The target is a YafO-family toxin from Vibrio, part of a type II toxin-antitoxin system.

Target sequence: MSNLSSSNVHVHYDSEELDPLPEVHKFFLKEFKQYKIDSLSITTNNFVTPNEGIQEKIPSCHSLFGRDKVFEYPLNLINGIHRENLAHIHLSDDSWDSTKPQWECTSNFAMVYSGFTLGKCDYHFVVHEILRDDKGTKFDAHDYYTPSDIDYYIKNAAYYREQIASLKKR

Starting minibinder, 83 residues, which serves as the first reference: MRSPEELKREVKRRFRRVREADDPEDAREALEEAEEFVHEVISQLDDDDRFRLYRASRRILRQKYFDQPDQINEELRRIFEIR

Nobody has made or tested any of these binders; the structures and the effects on binding are all computed predictions.

The first mutant carries tryptophan in place of Phe66 and asparagine in place of Asp70. In the reference, Phe66 sits in the loop between helices 3 and 4, where it packs against the target's Tyr144 and its backbone hydrogen-bonds to that residue. Asp70, on helix 4, hydrogen-bonds to target Thr146 and Ser148 but lies near the like-charged Asp149. Our model suggests that the pair leaves recognition of the target about the same, so the reference stays. Trp66 now only grazes target Lys138, and Asn70 makes no steady contact. Binder Arg19 also loses its salt bridge to target Asp19, while Arg52 gains a hydrogen bond to Tyr159. Gains and losses may simply offset each other.

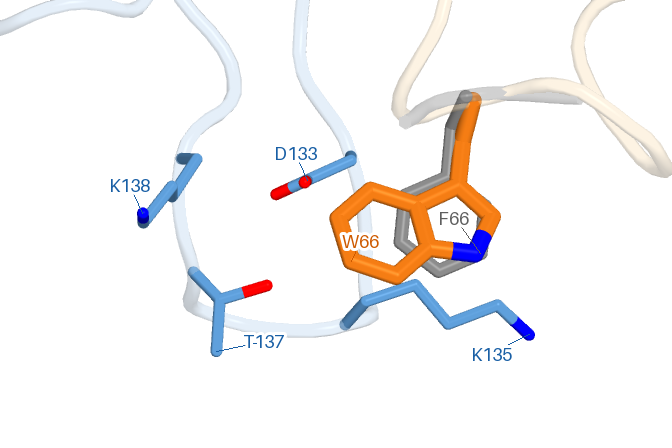
Tryptophan in place of Phe66, with the old side chain gray, the new one orange and target residues Asp133, Lys135, Thr137 and Lys138 blue; the old binder is laid onto the new pose. These views use one predicted model apiece and draw its polar contacts as dashes; the discussion ignores those that don't recur across predictions.

The next mutant has threonine in place of Ser3, glutamine in place of Asp49 and alanine in place of Arg55. Ser3 and Asp49 have no steady contact with the target. Arg55, on helix 3, forms a salt bridge with target Asp14, packs on Tyr152 and Tyr160, and hydrogen-bonds to Asn156. Computed against the reference, the trio is positive for binding, a plain gain, and all three replacements carry forward. Ala55 keeps only the packing on Tyr152, but binder Arg52 now hydrogen-bonds to Asn156 and Lys8 forms a salt bridge with Glu16. A smaller residue at 55 may leave its neighbors more room, though the three replacements cannot be separated.

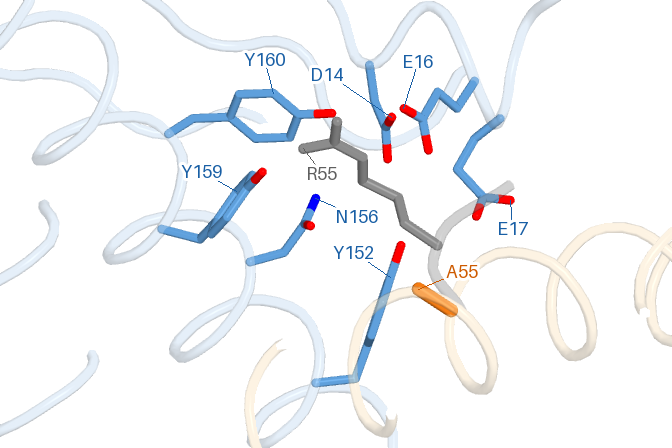
Alanine in place of Arg55, with target residues Asp14, Glu16, Glu17, Tyr152, Asn156, Tyr159 and Tyr160.

Now consider valine in place of Phe51 together with leucine in place of Asp70. Phe51, on helix 3, packs against target Tyr152, Lys155 and Asn156; Asp70 now does little more than brush Thr146. Relative to the reference, predicted binding deteriorates badly, and the reference is kept. The model settles on no reliable pose, so there are no new contacts to read. Valine is smaller than phenylalanine and has no aromatic ring, which may leave the Tyr152 surface poorly covered, but leucine at 70 could share the blame.

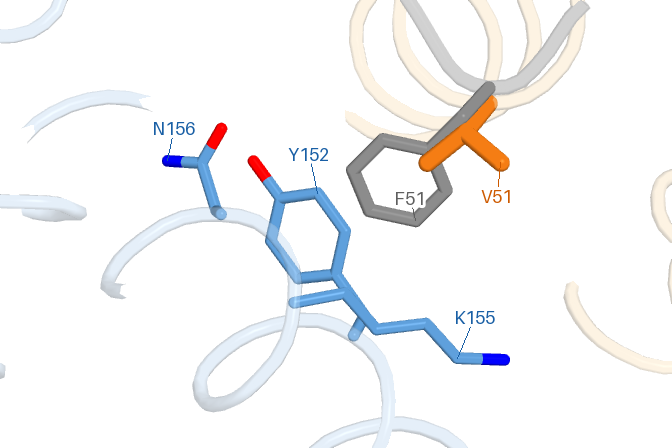
Valine in place of Phe51, laid onto the earlier design's pose, with target residues Tyr152, Lys155 and Asn156.

A single replacement follows: isoleucine in place of Phe66, the loop residue that in this reference packs on target Thr137, Phe139 and Tyr144. Against the reference, the mutant likely loses on binding, by a plain margin, and is set aside. Ile66 still packs on Phe139 and Tyr144, and its backbone hydrogen-bonds to Tyr144, but the contact with Thr137 is gone. The likely cost is the smaller, non-aromatic side chain, although the contact changes are modest.

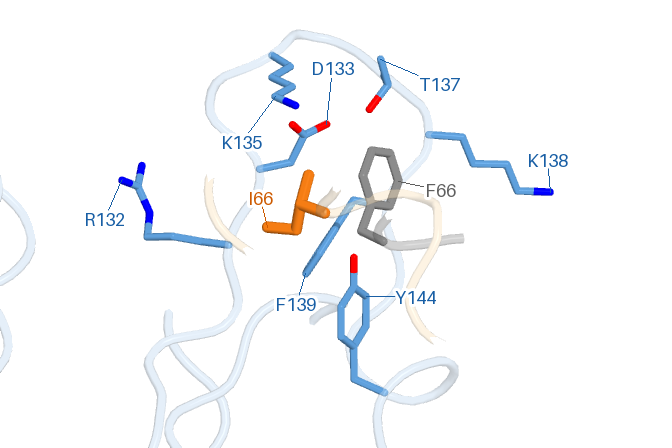
Isoleucine in place of Phe66, with target residues Arg132, Asp133, Lys135, Thr137, Lys138, Phe139 and Tyr144.

Position 51 returns, this time alone, with isoleucine in place of Phe51 and its packing on target Tyr152, Lys155 and Asn156. Once this mutant is considered, binding is expected to decrease sharply relative to the reference, which remains unchanged. Again no trustworthy pose emerges. Because nothing else differs, the predicted loss belongs to this replacement; a branched aliphatic side chain probably cannot stand in for the aromatic ring.

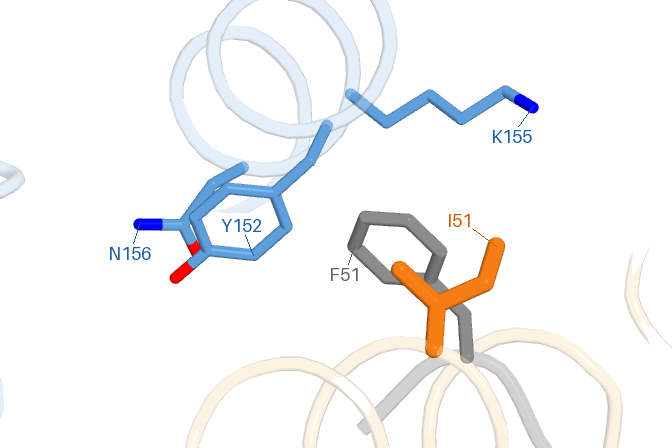
Isoleucine in place of Phe51, with target residues Tyr152, Lys155 and Asn156.

The next mutant puts glutamine in place of Arg52 and aspartate in place of Arg59, both on helix 3. Arg52 forms a salt bridge with target Asp14, hydrogen-bonds to Asn156 and Tyr160, and packs on Tyr159. Arg59 pairs with Glu17, and its side chain hydrogen-bonds to the backbone of His128. Our model suggests that the double replacement severely hinders recognition of the target, and the reference stands. With no dependable pose, only the chemistry can be discussed: one positive charge disappears, and another becomes a negative charge facing acidic Glu17. Which change matters more is unresolved.

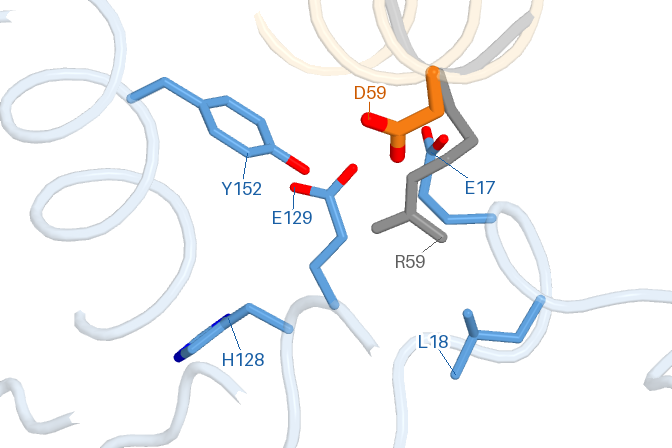
Aspartate in place of Arg59, laid onto the earlier design's pose, with target residues Glu17, Leu18, His128, Glu129 and Tyr152.

Three replacements come together here: tyrosine in place of Phe51, tyrosine in place of Arg62 and serine in place of Asp70. Phe51 has the packing already described, and Asp70 barely meets Thr146. Arg62, near the end of helix 3, forms a salt bridge with target Asp149, packs on Tyr144, and hydrogen-bonds through its side chain to the backbone of Asp143. Computed against the reference, the trio is strongly negative for binding, so nothing carries forward. The pose is unreliable. Losing the positive charge at 62 is a plausible contributor, but the mutant cannot say how much each replacement costs.

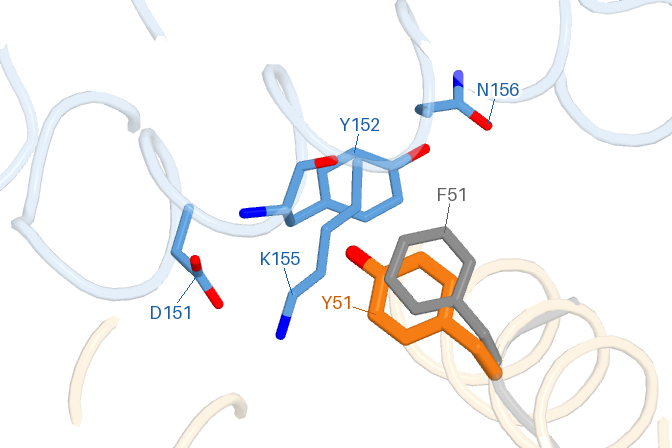
Tyrosine in place of Phe51, laid onto the earlier design's pose, with target residues Asp151, Tyr152, Lys155 and Asn156.

Next, isoleucine takes the place of Arg59 and histidine the place of Asp67. Arg59 has its salt bridge with target Glu17 and its side-chain hydrogen bond to the backbone of His128; Asp67, in the loop, barely reaches Asp143. Relative to the reference, predicted binding improves plainly, and the mutant becomes the new reference. The binder shifts on the target. Ile59 packs on Glu17 and Leu18, His67 skims Asp133, Thr137 and Tyr144, and binder Lys12 gains a salt bridge to Glu17. A nonpolar side chain may suit Leu18 better, but the two replacements share the credit.

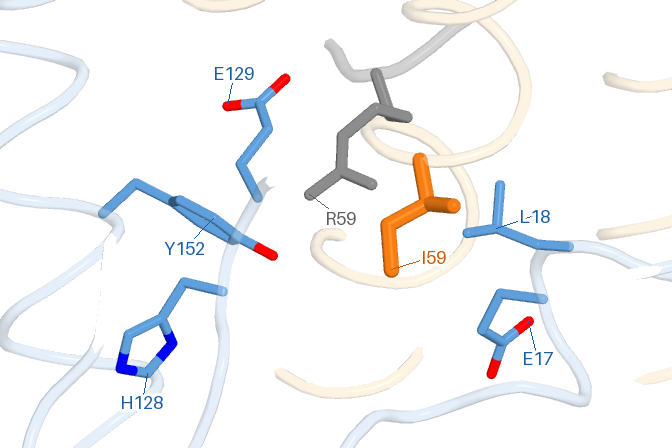
Isoleucine in place of Arg59, with target residues Glu17, Leu18, His128, Glu129 and Tyr152.

On helix 4, methionine now stands in place of Ile72, a residue with no steady target contact. Against the reference, the mutant likely wins on binding by a plain margin, and the replacement is carried forward. Met72 itself only skims target Asp149. Elsewhere, binder Phe66 packs on Arg132, His67 hydrogen-bonds to Asp133, and Asn73 exchanges its bonds at Ser148 for one to Asp149, while Lys8 loses its salt bridge with Glu16. The benefit belongs to this single replacement, but its own contact is too faint to explain it.

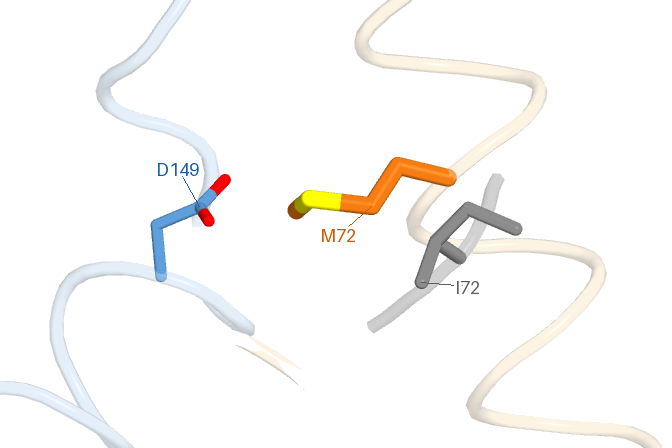
Methionine in place of Ile72, with target residue Asp149.

Alanine in place of Arg77, also on helix 4, removes a charged side chain that has no steady contact with the target in this reference. Once this mutant is considered, binding is expected to stay about level with the reference, which is retained. Ala77 touches nothing either, and the only listed change is that binder Ala56 stops packing on target Glu17. A side chain without a partner is probably easy to spare.

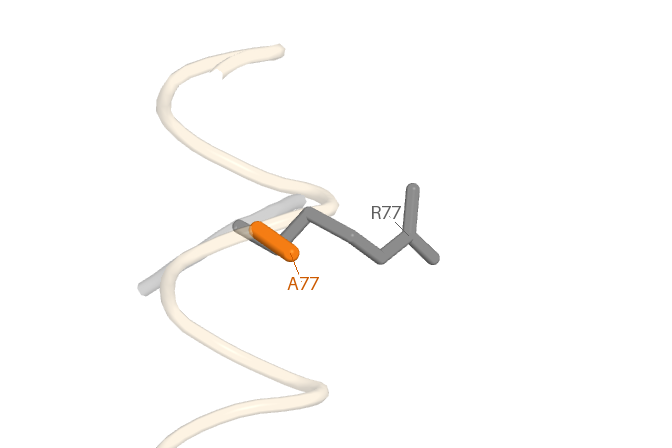
Alanine in place of Arg77, where no target residue is close enough to be drawn.

The following mutant has valine in place of Lys12 and aspartate in place of Ala56. Lys12, on helix 1, forms salt bridges with target Glu16 and Glu17; Ala56, on helix 3, packs on Glu17. Our model suggests that the pair strongly hinders recognition of the target, and the reference is unchanged. The pose shifts: Val12 barely meets Leu18, Asp56 packs on Leu18, and binder Ile59 trades Glu17 for Ser15. A new salt bridge from Arg19 to Asp19 evidently does not compensate. Together the replacements remove a positive charge and add a negative one near an acidic patch, a likely but unseparated cause.

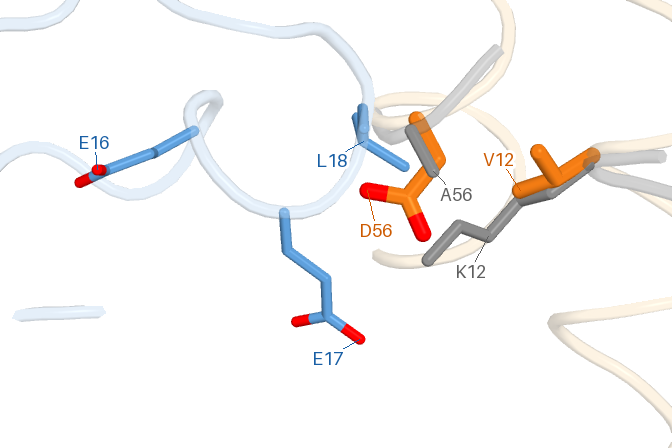
Valine in place of Lys12 and aspartate in place of Ala56, with target residues Glu16, Glu17 and Leu18.

Glutamine in place of Arg9, on helix 1, is paired with aspartate in place of Gln68, in the loop. Neither original residue has a steady target contact. Computed against the reference, the pair is positive for binding, a plain gain, and both replacements join the new reference. The new side chains do not touch the target either. Instead, binder Arg16 gains a salt bridge to Asp19, and the side chain of Gln63 hydrogen-bonds to the backbone of Leu18. Any benefit must be indirect, and the contacts do not show how it arises.

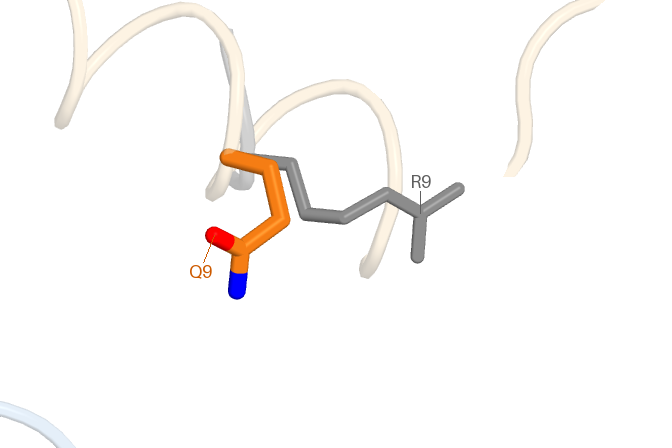
Glutamine in place of Arg9, where no target residue is close enough to be drawn.

Three contact residues change at once in the next mutant: tyrosine in place of Lys12, arginine in place of Tyr54 and tryptophan in place of Arg58. Lys12 holds a salt bridge with target Glu17, Tyr54 packs on Tyr152, and Arg58 packs on Tyr152 while pairing with Glu129 and Asp149. Relative to the reference, predicted binding deteriorates greatly, and the reference is kept. No convincing pose remains. Two positive charges that face acidic residues are gone, which is a reasonable suspect, but the share of each replacement is unknown.

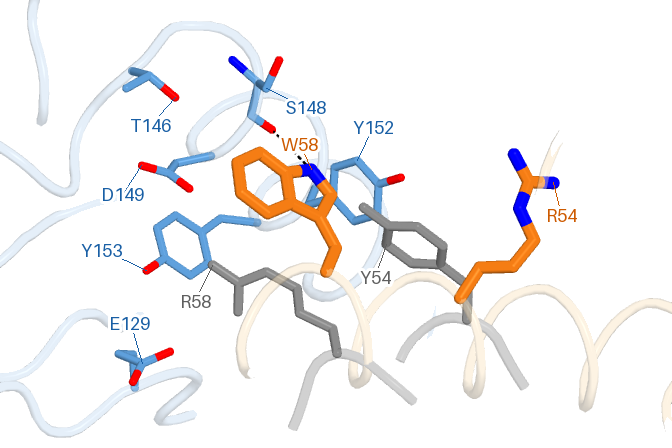
Tryptophan in place of Arg58 and arginine in place of Tyr54, with target residues Glu129, Thr146, Ser148, Asp149, Tyr152 and Tyr153.

Charge is also at stake with glutamate in place of Lys8, leucine in place of Lys12 and tyrosine in place of Arg62. Both lysines form salt bridges with target Glu17, and Arg62 pairs with Glu129 and Asp149 while packing on Tyr144. Against the reference, the mutant likely loses on binding by a wide margin, and it is dropped. The model offers no pose worth interpreting. Three positive charges vanish and a negative one appears opposite acidic residues, so repulsion and lost pairing are likely, though not divisible among the three.

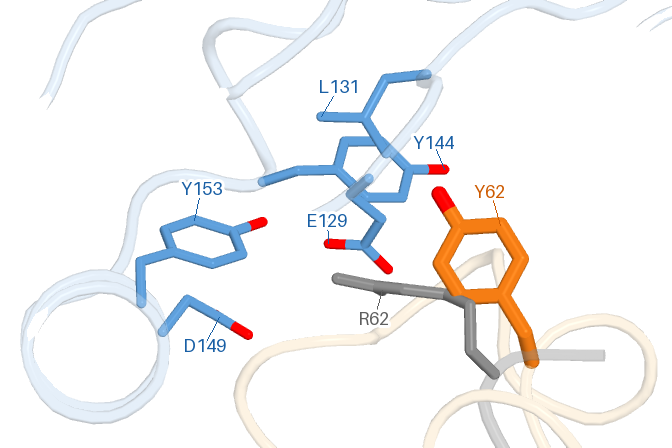
Tyrosine in place of Arg62, laid onto the earlier design's pose, with target residues Glu129, Leu131, Tyr144, Asp149 and Tyr153.

Another mutant combines arginine in place of Lys12, methionine in place of Ala55 and glutamine in place of Pro69. Lys12 pairs with target Glu17, Ala55 packs on Tyr152, and Pro69, at helix 4, packs on Tyr144. Once this mutant is considered, binding is expected to decrease greatly relative to the reference, which stays in place. The pose shifts. Arg12 packs on Glu16 without a salt bridge, Met55 spreads over Ser148, Asp149 and Tyr152, and Gln69 stays on Tyr144. Meanwhile, binder Phe51 loses Tyr152 and Lys155. The bulkier Met55 may disturb this packing, but the replacements are not isolated.

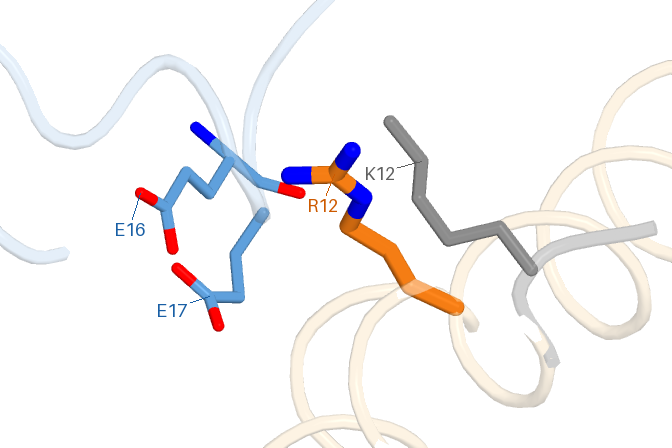
Arginine in place of Lys12, with target residues Glu16 and Glu17.

The overall best is therefore the mutant that added Gln9 and Asp68, which also carries Thr3, Gln49, Ala55, Ile59, His67 and Met72. It is predicted to bind far better than the starting design, with a confidently modelled interface.

Best design: MRTPEELKQEVKRRFRRVREADDPEDAREALEEAEEFVHEVISQLDDDQRFRLYAASRIILRQKYFHDPDQMNEELRRIFEIR

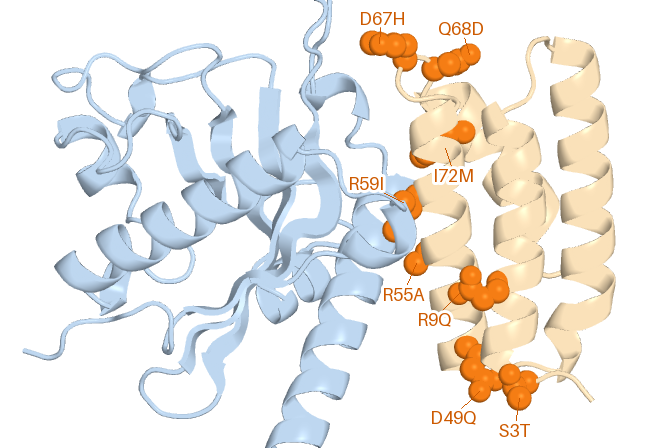
The whole final complex, with the target pale blue, the binder pale orange and the side chains that differ from the start shown as orange spheres.

What does this target want from a binder? The predictions favor an aromatic anchor on helix 3: phenylalanine at 51, packed on target Tyr152, Lys155, Asn156 and Tyr159. Isoleucine alone is predicted to be very costly there, and valine and tyrosine fare no better in combinations. Phenylalanine at 66 is also favored over isoleucine, while tryptophan, tested only alongside another replacement, comes out level.

Around these anchors, the target's acidic residues call for positive charge. Lys8 and Lys12 face Glu17, Arg16 faces Asp19, Arg52 faces Asp14, and Arg58 and Arg62 face Glu129 and Asp149. Every mutant that alters Lys12, Arg52, Arg58 or Arg62 is predicted to do far worse, but always in company, so the cost of each change is uncertain. Even arginine at 12 appears in a losing combination, which cautions against treating positive charges as interchangeable.

Small or nonpolar residues seem to suit the spaces between: alanine at 55 beside Tyr152, alanine at 56 beside Glu17, and isoleucine at 59 against Leu18. These preferences also come from combined replacements. The predictions advise against adding negative charge beside Glu16 and Glu17, and against bulk at 55. Finally, positions with little or no contact still deserve attention: methionine at 72 is predicted to help on its own, for reasons the contacts leave open.